# Mutating a nanobody against a Thermodesulfobacteriota nucleotidyltransferase domain

An aspartate on a strand, with acidic neighbours to one side and hydrophobic residues to the other, marked this site on a nucleotidyltransferase domain-containing protein from Thermodesulfobacteriota. All structures and binding effects were computed rather than measured.

Target: MGLPEDLRRQLEAYFAEKEGVRRVILFGSRATSQATCRSDVDLLIVIDEKLPYLERLEKFCDLLLKFPTFEWDLLVWTEEELSKGKDRPFMREILKEGQVIYEREEKS

Starting nanobody, numbered sequentially: QVQLQESGGGLVQAGGSLRLSCAASGSIVSKAQMTWYRQAPGKQREWVATMFRRGYTGYASSVEGRFTLSRDNAKNTVYLQMNSLKPEDTAVYYCNLMRRFIHYWGQGTQVTVSS

Co-folded model of the target and the binder:
């Protein structure tokens, strides 16, 4: 696992309370067995609503306040954008090496 | 304060190539998320491509396969190589540096692709 267990639980709770987040995928060094460093966290955040891209980034700016010892690199896509890009080289690397750290439960 | 300067824009025929540069003040390009945006007349500014601090790159579907990001950390510069240019790529291209959720913008460089 690429994250400390306490951090992982805190992130799950953080994303569960954010409106419109479907899934969060950890990628990069934190997703692999090589990751012991606390400094960088790379996330693909999958959201429901298509917003202007800068507004998507702003939704998560409080990550810095809640987890101030980490540096956050974010990609924020809709499910539609993820589906259209899944066969592209960048996305294939994320899906090959990435780890789902949050997924919204289906409503029934 | 971070200052960004874009260069490399110009007029080019469809099918041609251009290389945009974004030079940043200080040694911060490897420590930030670097993004190109573009804005055509009468349209909203759109995301083009992002380089993450670790060197991963992501592209909008409209440019993937034709545009390539790279960086030179010694020169503190990010490059956007644009190949197979189309008239619809005509826009002002803006470099953005984001670190700790603070955005810094260049003044933009015009790219015009004629048919």
């Amino acid at each position: 696992m690429g994250l400390p267990e306490d951090l992982r639980r805190q992130l799950e709770a953080y994303f569960a309370e954010k409106e419109g987040v479907r899934r969060v995928i950890l990628f990069g060094s934190r997703a692999t067995s090589q990751a012991t460093c606390r400094s960088d966290v790379d996330l693909l955040i999958v959201i429901d609503e298509k917003l202007p891209y800068l507004e998507r980034l702003e939704k998560f700016c409080d990550l810095l306040l809640k987890f101030p010892t980490f540096e956050w690199d974010l990609l924020v896509w809709t499910e539609e954008e993820l589906s259209k890009g899944k066969d592209r080289p960048f996305m294939r690397e994320i899906l090959k090496e990435g780890q789902v750290i949050y997924e919204r439960e289906e409503k029934s | 304060q971070v200052q960004l300067q874009e260069s490399g824009g110009g007029l080019v025929q469809a099918g041609g190539s251009l290389r945009l540069s974004c030079a940043a003040s200080g040694s911060i390009v490897s420590k930030a998320q670097m993004t190109w945006y573009r804005q055509a007349p009468g349209k909203q500014r759109e995301w083009v491509a992002t380089m993450f601090r670790r060197g991963y790159t992501g592209y909008a579907s409209s440019v993937e396969g034709r545009f390539t990001l790279s960086r030179d950390n010694a020169k503190n510069t990010v490059y956007l190589q644009m190949n197979s240019l189309k008239p619809e790529d005509t826009a002002v291209y803006y470099c953005n540096l984001m670190r700790r959720f603070i955005h810094y913008w260049g003044q933009g460089t015009q790219v015009t692709v004629s048919s």

Initially, the binder's CDR2 met that aspartate, target D73, through F52 and R53. CDR3 reached the target helix bearing F60 and L64, while framework Y37, W47 and W105 covered target Y53 and L54. Each candidate was compared with its parent, the best design so far, and only improvements were carried forward.

(1) The binder with Q33→W was predicted to underperform the parent badly. In CDR1, Q33 had hydrogen-bonded to the backbone of target L74, whereas the mutant could not be placed reliably. Tryptophan was probably too bulky to take over that role.

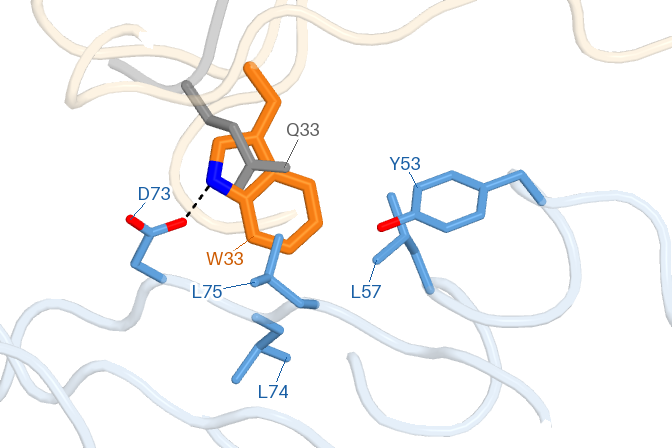
Q33→W near target D73, L74 and L75, with the old side chain gray, the new one orange and target residues blue. The close-ups each come from a single predicted structure, whose polar contacts are dashed; the description keeps to bonds found in a majority of the models.

(2) The Y56→L + F101→W variant's predicted grip was tighter, making it the parent. In CDR2, L56 kept target F27 and exchanged G28 for F90. In CDR3, W101 retained target F60, C61, L64, W72 and L74, adding L63 and a hydrogen bond to the L57 backbone. Binder R53 also bonded to target W72's backbone. Tryptophan offers a donor that phenylalanine lacks, though neither mutation was tested alone.

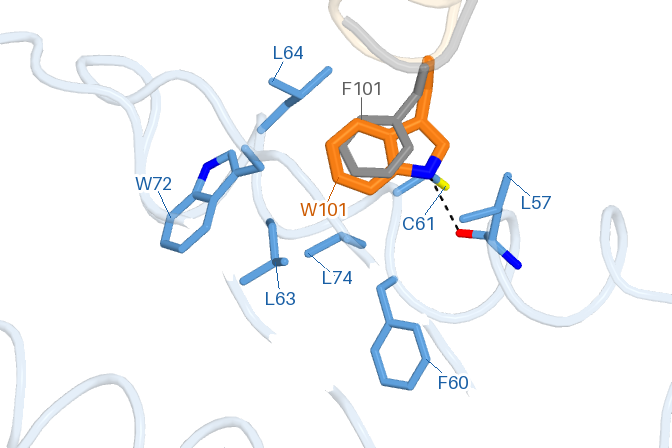
F101→W among target L57, F60, L63, L64 and W72.

(3) With G58→S, binding was expected to increase, and serine was kept. This CDR2 position went from grazing target F90 to resting against it, suggesting that a small side chain filled spare room.

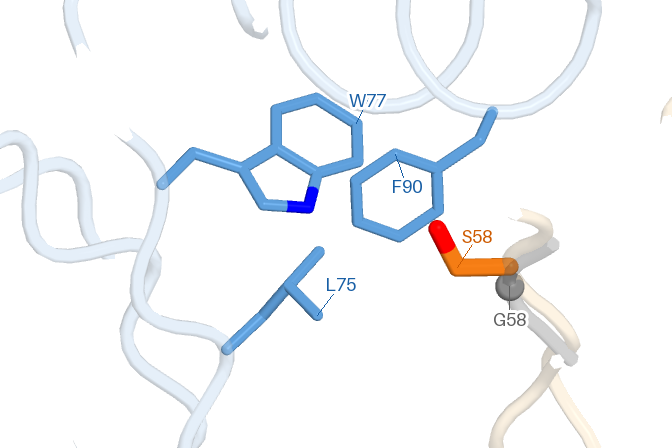
G58→S beside target L75, W77 and F90.

(4) The binder with L56→D + S58→L was predicted to fall far below the parent. D56 lost target F27 and E93, while L58 added L75, W77 and M91. Elsewhere, binder Y59 gained a backbone hydrogen bond, but Q33 lost its bond and W47 and F52 lost some packing. Charge beside aromatic rings, crowding at 58, or both may explain it.

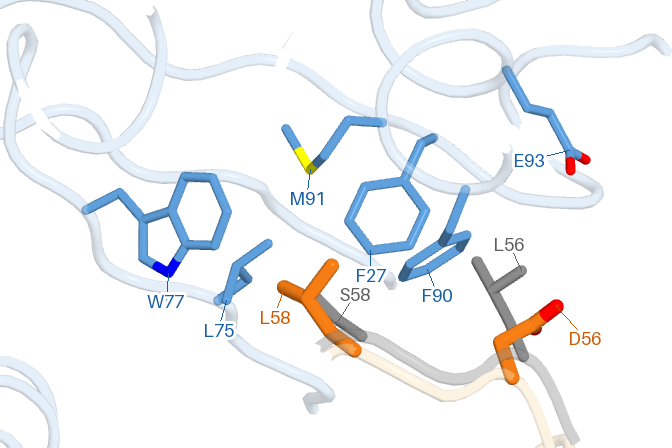
L56→D + S58→L near target F27, W77, F90 and M91.

(5) The S58→D + W101→F variant's modelled grip was far looser, with no dependable pose. Binder S58 had touched target F90, and W101 had bonded to target L57. Since the starting design accommodated phenylalanine, suspicion fell more on the carboxylate beside F90.

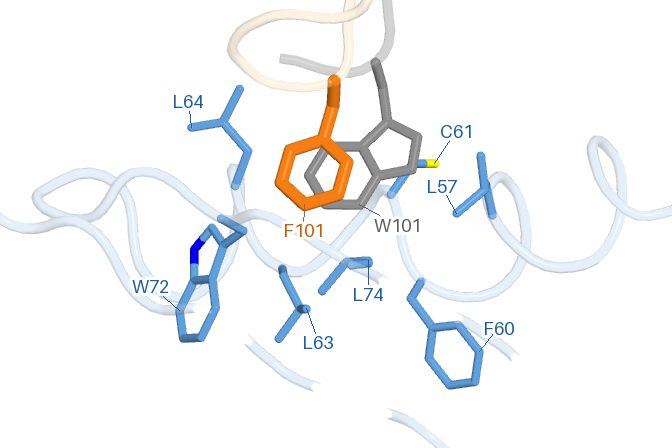
W101→F among target L57, F60, L64 and W72.

(6) With L56→R + S58→R, binding was expected to drop sharply, and no convincing complex emerged. Both original residues had leaned on target F90, where two long, charged side chains were probably hard to accommodate.

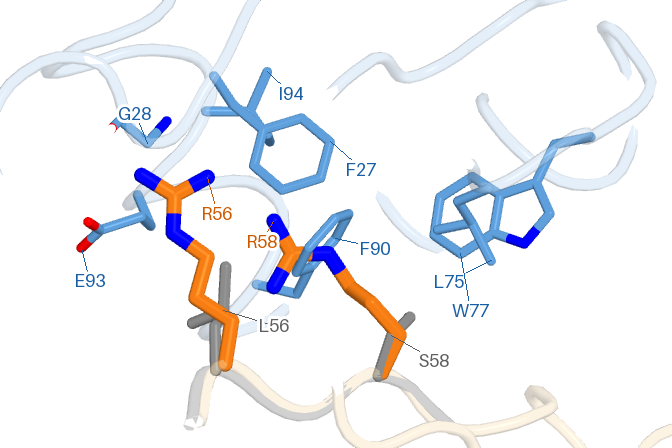
L56→R + S58→R laid onto the parent's pose, near target F27, W77 and F90.

(7) The binder with S58→D + R99→F was predicted to trail far behind the parent. Its placement was uncertain. Aspartate again replaced the serine against target F90, and phenylalanine could not preserve the salt bridge from CDR3's R99 to target E71.

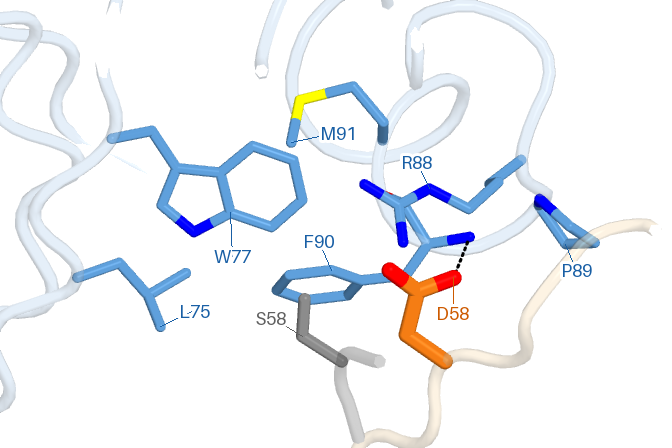
S58→D near target W77, R88 and F90.

(8) The Q33→E + R53→S + T57→S + W101→I variant's computed grip was much looser, without a trustworthy pose. Binder T57 had only brushed the target, but Q33 had supplied a hydrogen bond, W101 broad packing, and R53 salt bridges to target D40, E71 and D73. Disturbing any of those could have been costly.

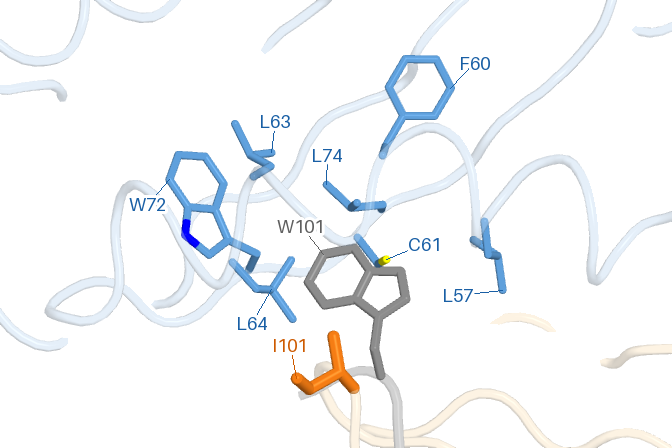
W101→I among target F60, L64, W72 and L74.

(9) With R54→H + T57→E + R99→K + W101→M, binding was expected to decrease. In CDR2, H54 traded a salt bridge to target D42 for contact with F27, while E57 stayed peripheral. K99 scarcely reached target E71, and M101 lost target E58, F60, C61 and the L57 bond. Keeping charge or hydrophobicity alone apparently did not preserve those contacts.

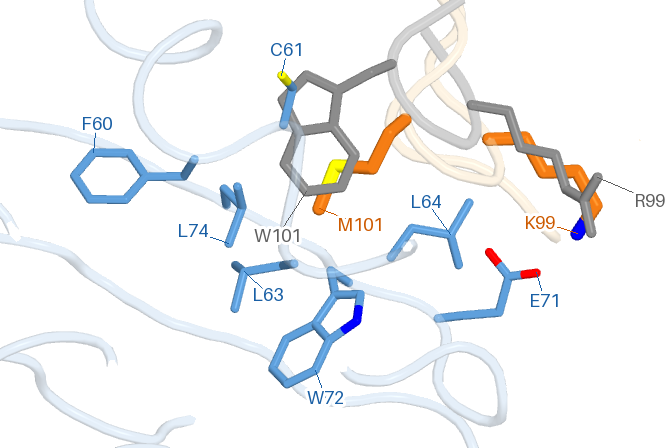
R99→K + W101→M near target L64, E71 and W72.

(10) The binder with L56→I + R100→L was predicted to do far worse than the parent and had no reliable pose. L56 had contacted target F27, F90 and E93, while CDR3's R100 had touched target L64 and paired with E71. Altered branching and lost charge could not be separated as causes.

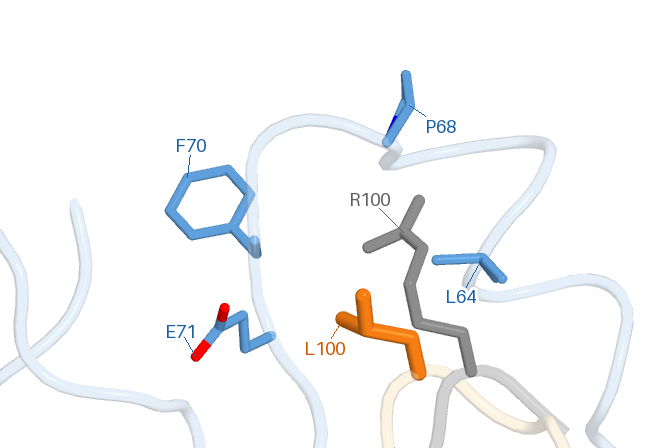
R100→L beside target L64, F70 and E71.

(11) The R53→N + R54→P + L56→I + T57→L variant's predicted grip was far weaker, its position unresolved. CDR2 lost both arginines that had paired with target D40, D42, E71 and D73, and proline may also have distorted the loop.

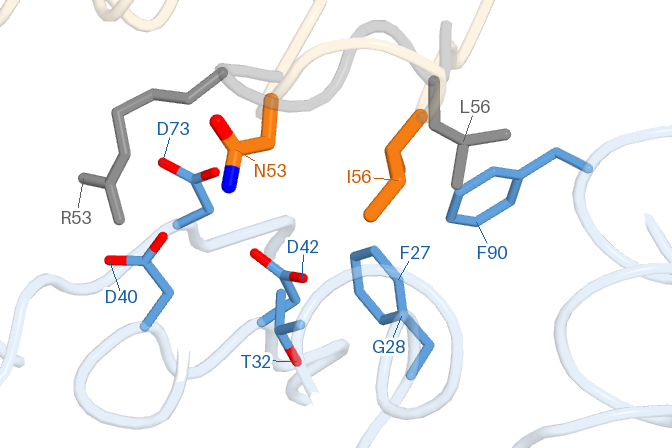
R53→N + L56→I superimposed on the parent's pose, near target F27, D40 and D73.

(12) With R53→L, binding was expected to fall steeply. L53 still touched target D73 and bonded to it through its own backbone, but the salt bridges to D40, E71 and D73 vanished, along with some framework packing. This single mutation suggested that the acidic cluster needed a positive partner.

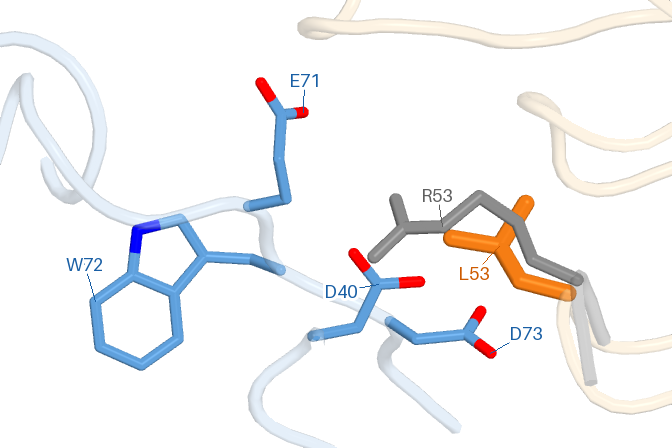
R53→L facing target D40, E71 and D73.

(13) The binder with R53→E + R54→Y + R100→V + H103→K was predicted to underperform the parent greatly, with no credible placement. CDR3's H103 had barely met the target, but all three arginines had formed salt bridges. Glutamate at 53 probably added repulsion to their loss.

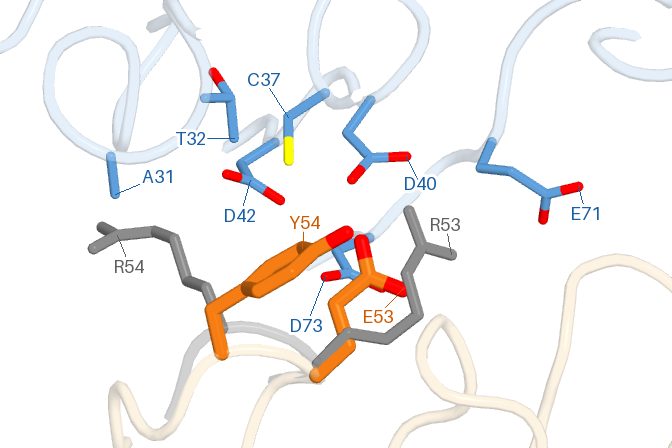
R53→E + R54→Y laid onto the parent's pose, near target D40, D42, E71 and D73.

(14) The F52→Q + R53→E + R100→L + H103→P variant's modelled grip was far looser, and its contacts could not be assigned. Besides reversing the charge at 53, it removed the F52 ring that had lain against target F27, D73, L75 and F90. Both plausibly hurt.

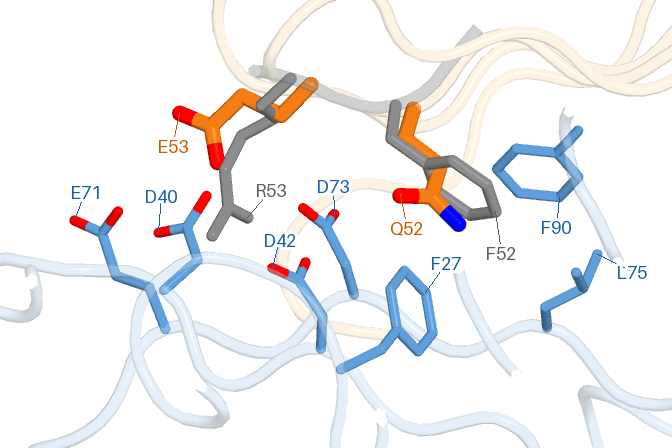
F52→Q + R53→E near target F27, D40, D73 and L75.

(15) With T57→L + W101→N, binding was expected to decline greatly, and no pose was secure. Binder T57 had merely skimmed target F90, so the likelier cause was a small polar residue in the hydrophobic pocket W101 had filled.

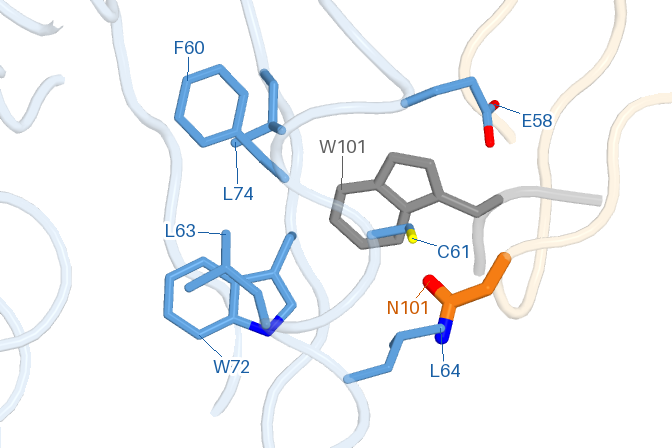
W101→N overlaid on the parent's pose, among target F60, L64 and W72.

(16) The binder with S58→N was predicted to fall well short of the parent. N58 added target W77 and binder Y59 bonded to target R88, but Q33 lost its hydrogen bond, and framework Y37 and W47 left target Y53. As in candidate 4, a larger residue here seemed to gain local contacts by displacing others.

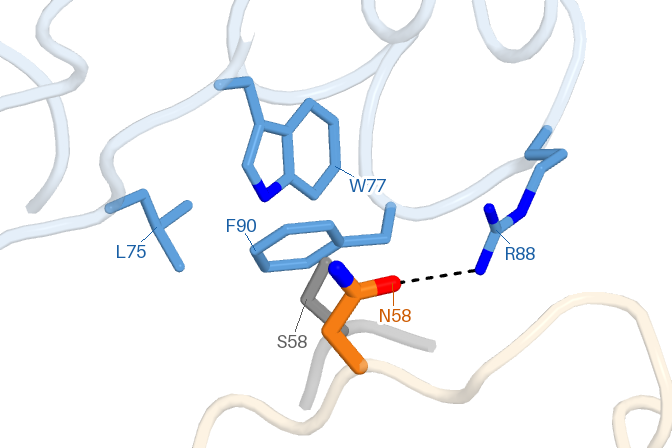
S58→N near target W77, R88 and F90.

(17) The R99→Y variant's computed grip was much looser. Tyrosine hardly touched target E71, where arginine had formed a salt bridge. Binder R53 also lost its backbone bond to target D73, and W101 left target E58, suggesting that the bridge helped seat both loops.

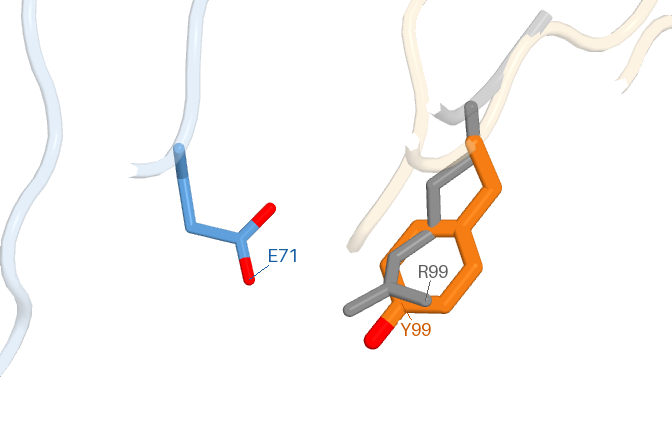
R99→Y beside target E71.

(18) With M34→S + L56→Y + T57→I + S58→G, binding was expected to increase, and all four were kept. The restored Y56 covered target G28 as well as F27, F90 and E93, while G58 eased off F90. Binder F52 exchanged target F90 for D42 and L74. S34 in CDR1 made no steady contact, and I57 stayed marginal. Broader aromatic packing may have helped, but no mutation was isolated.

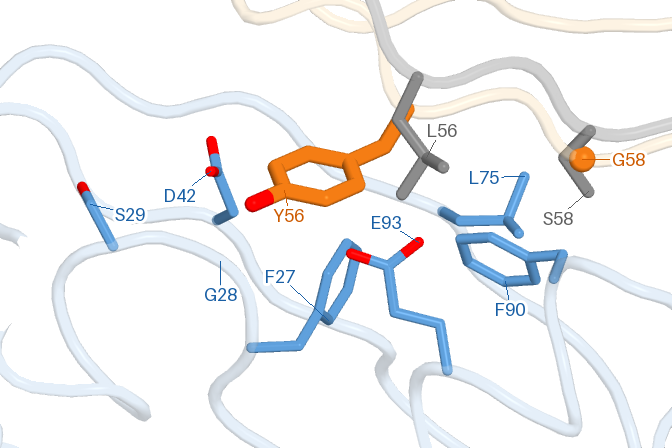
L56→Y + S58→G near target F27, G28, F90 and E93.

(19) The binder with G58→A + R100→M was predicted to outbind the parent and replaced it. A58 regained packing against target F90, echoing serine in candidate 3. M100 still touched target L64 and E71 without a salt bridge, so that charge appeared dispensable here, although either mutation could have supplied the gain.

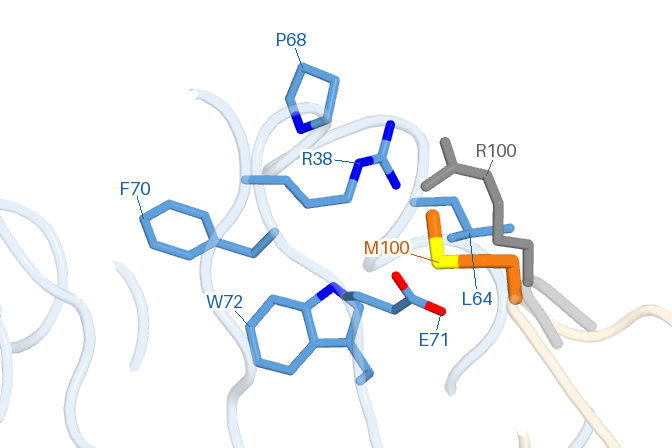
R100→M near target L64, F70 and E71.

Candidate 19 was the best overall, with a confidently modelled interface and far better predicted binding than the start. It carried M34→S + T57→I + G58→A + R100→M + F101→W.

Final nanobody: QVQLQESGGGLVQAGGSLRLSCAASGSIVSKAQSTWYRQAPGKQREWVATMFRRGYIAYASSVEGRFTLSRDNAKNTVYLQMNSLKPEDTAVYYCNLMRMWIHYWGQGTQVTVSS

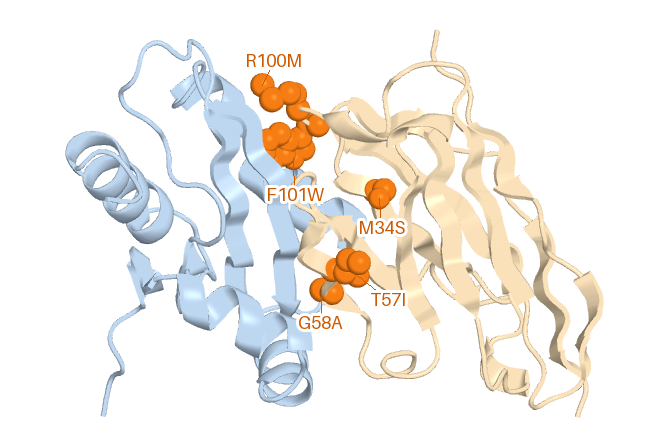
The final complex, with the target pale blue, the binder pale orange and side chains that differ from the start as orange spheres.

The predictions favored binder arginines at 53, 54 and 99 facing target D40, D42, E71 and D73, with the clearest evidence for 53 and 99. They also favored tryptophan at 101 for pocket packing and a hydrogen bond, aromatic F52 and Y56 around target F27, and Q33 against the target's strand backbone. Framework Y37, W47 and W105 supplied packing but were never varied.

Binder position 58 did best small, as alanine, serine or glycine, and methionine was accommodated at 100. The predictions argued against larger or charged residues at 58, tryptophan at 33, smaller residues at 101, and leaving the target's acidic cluster without its arginine partners.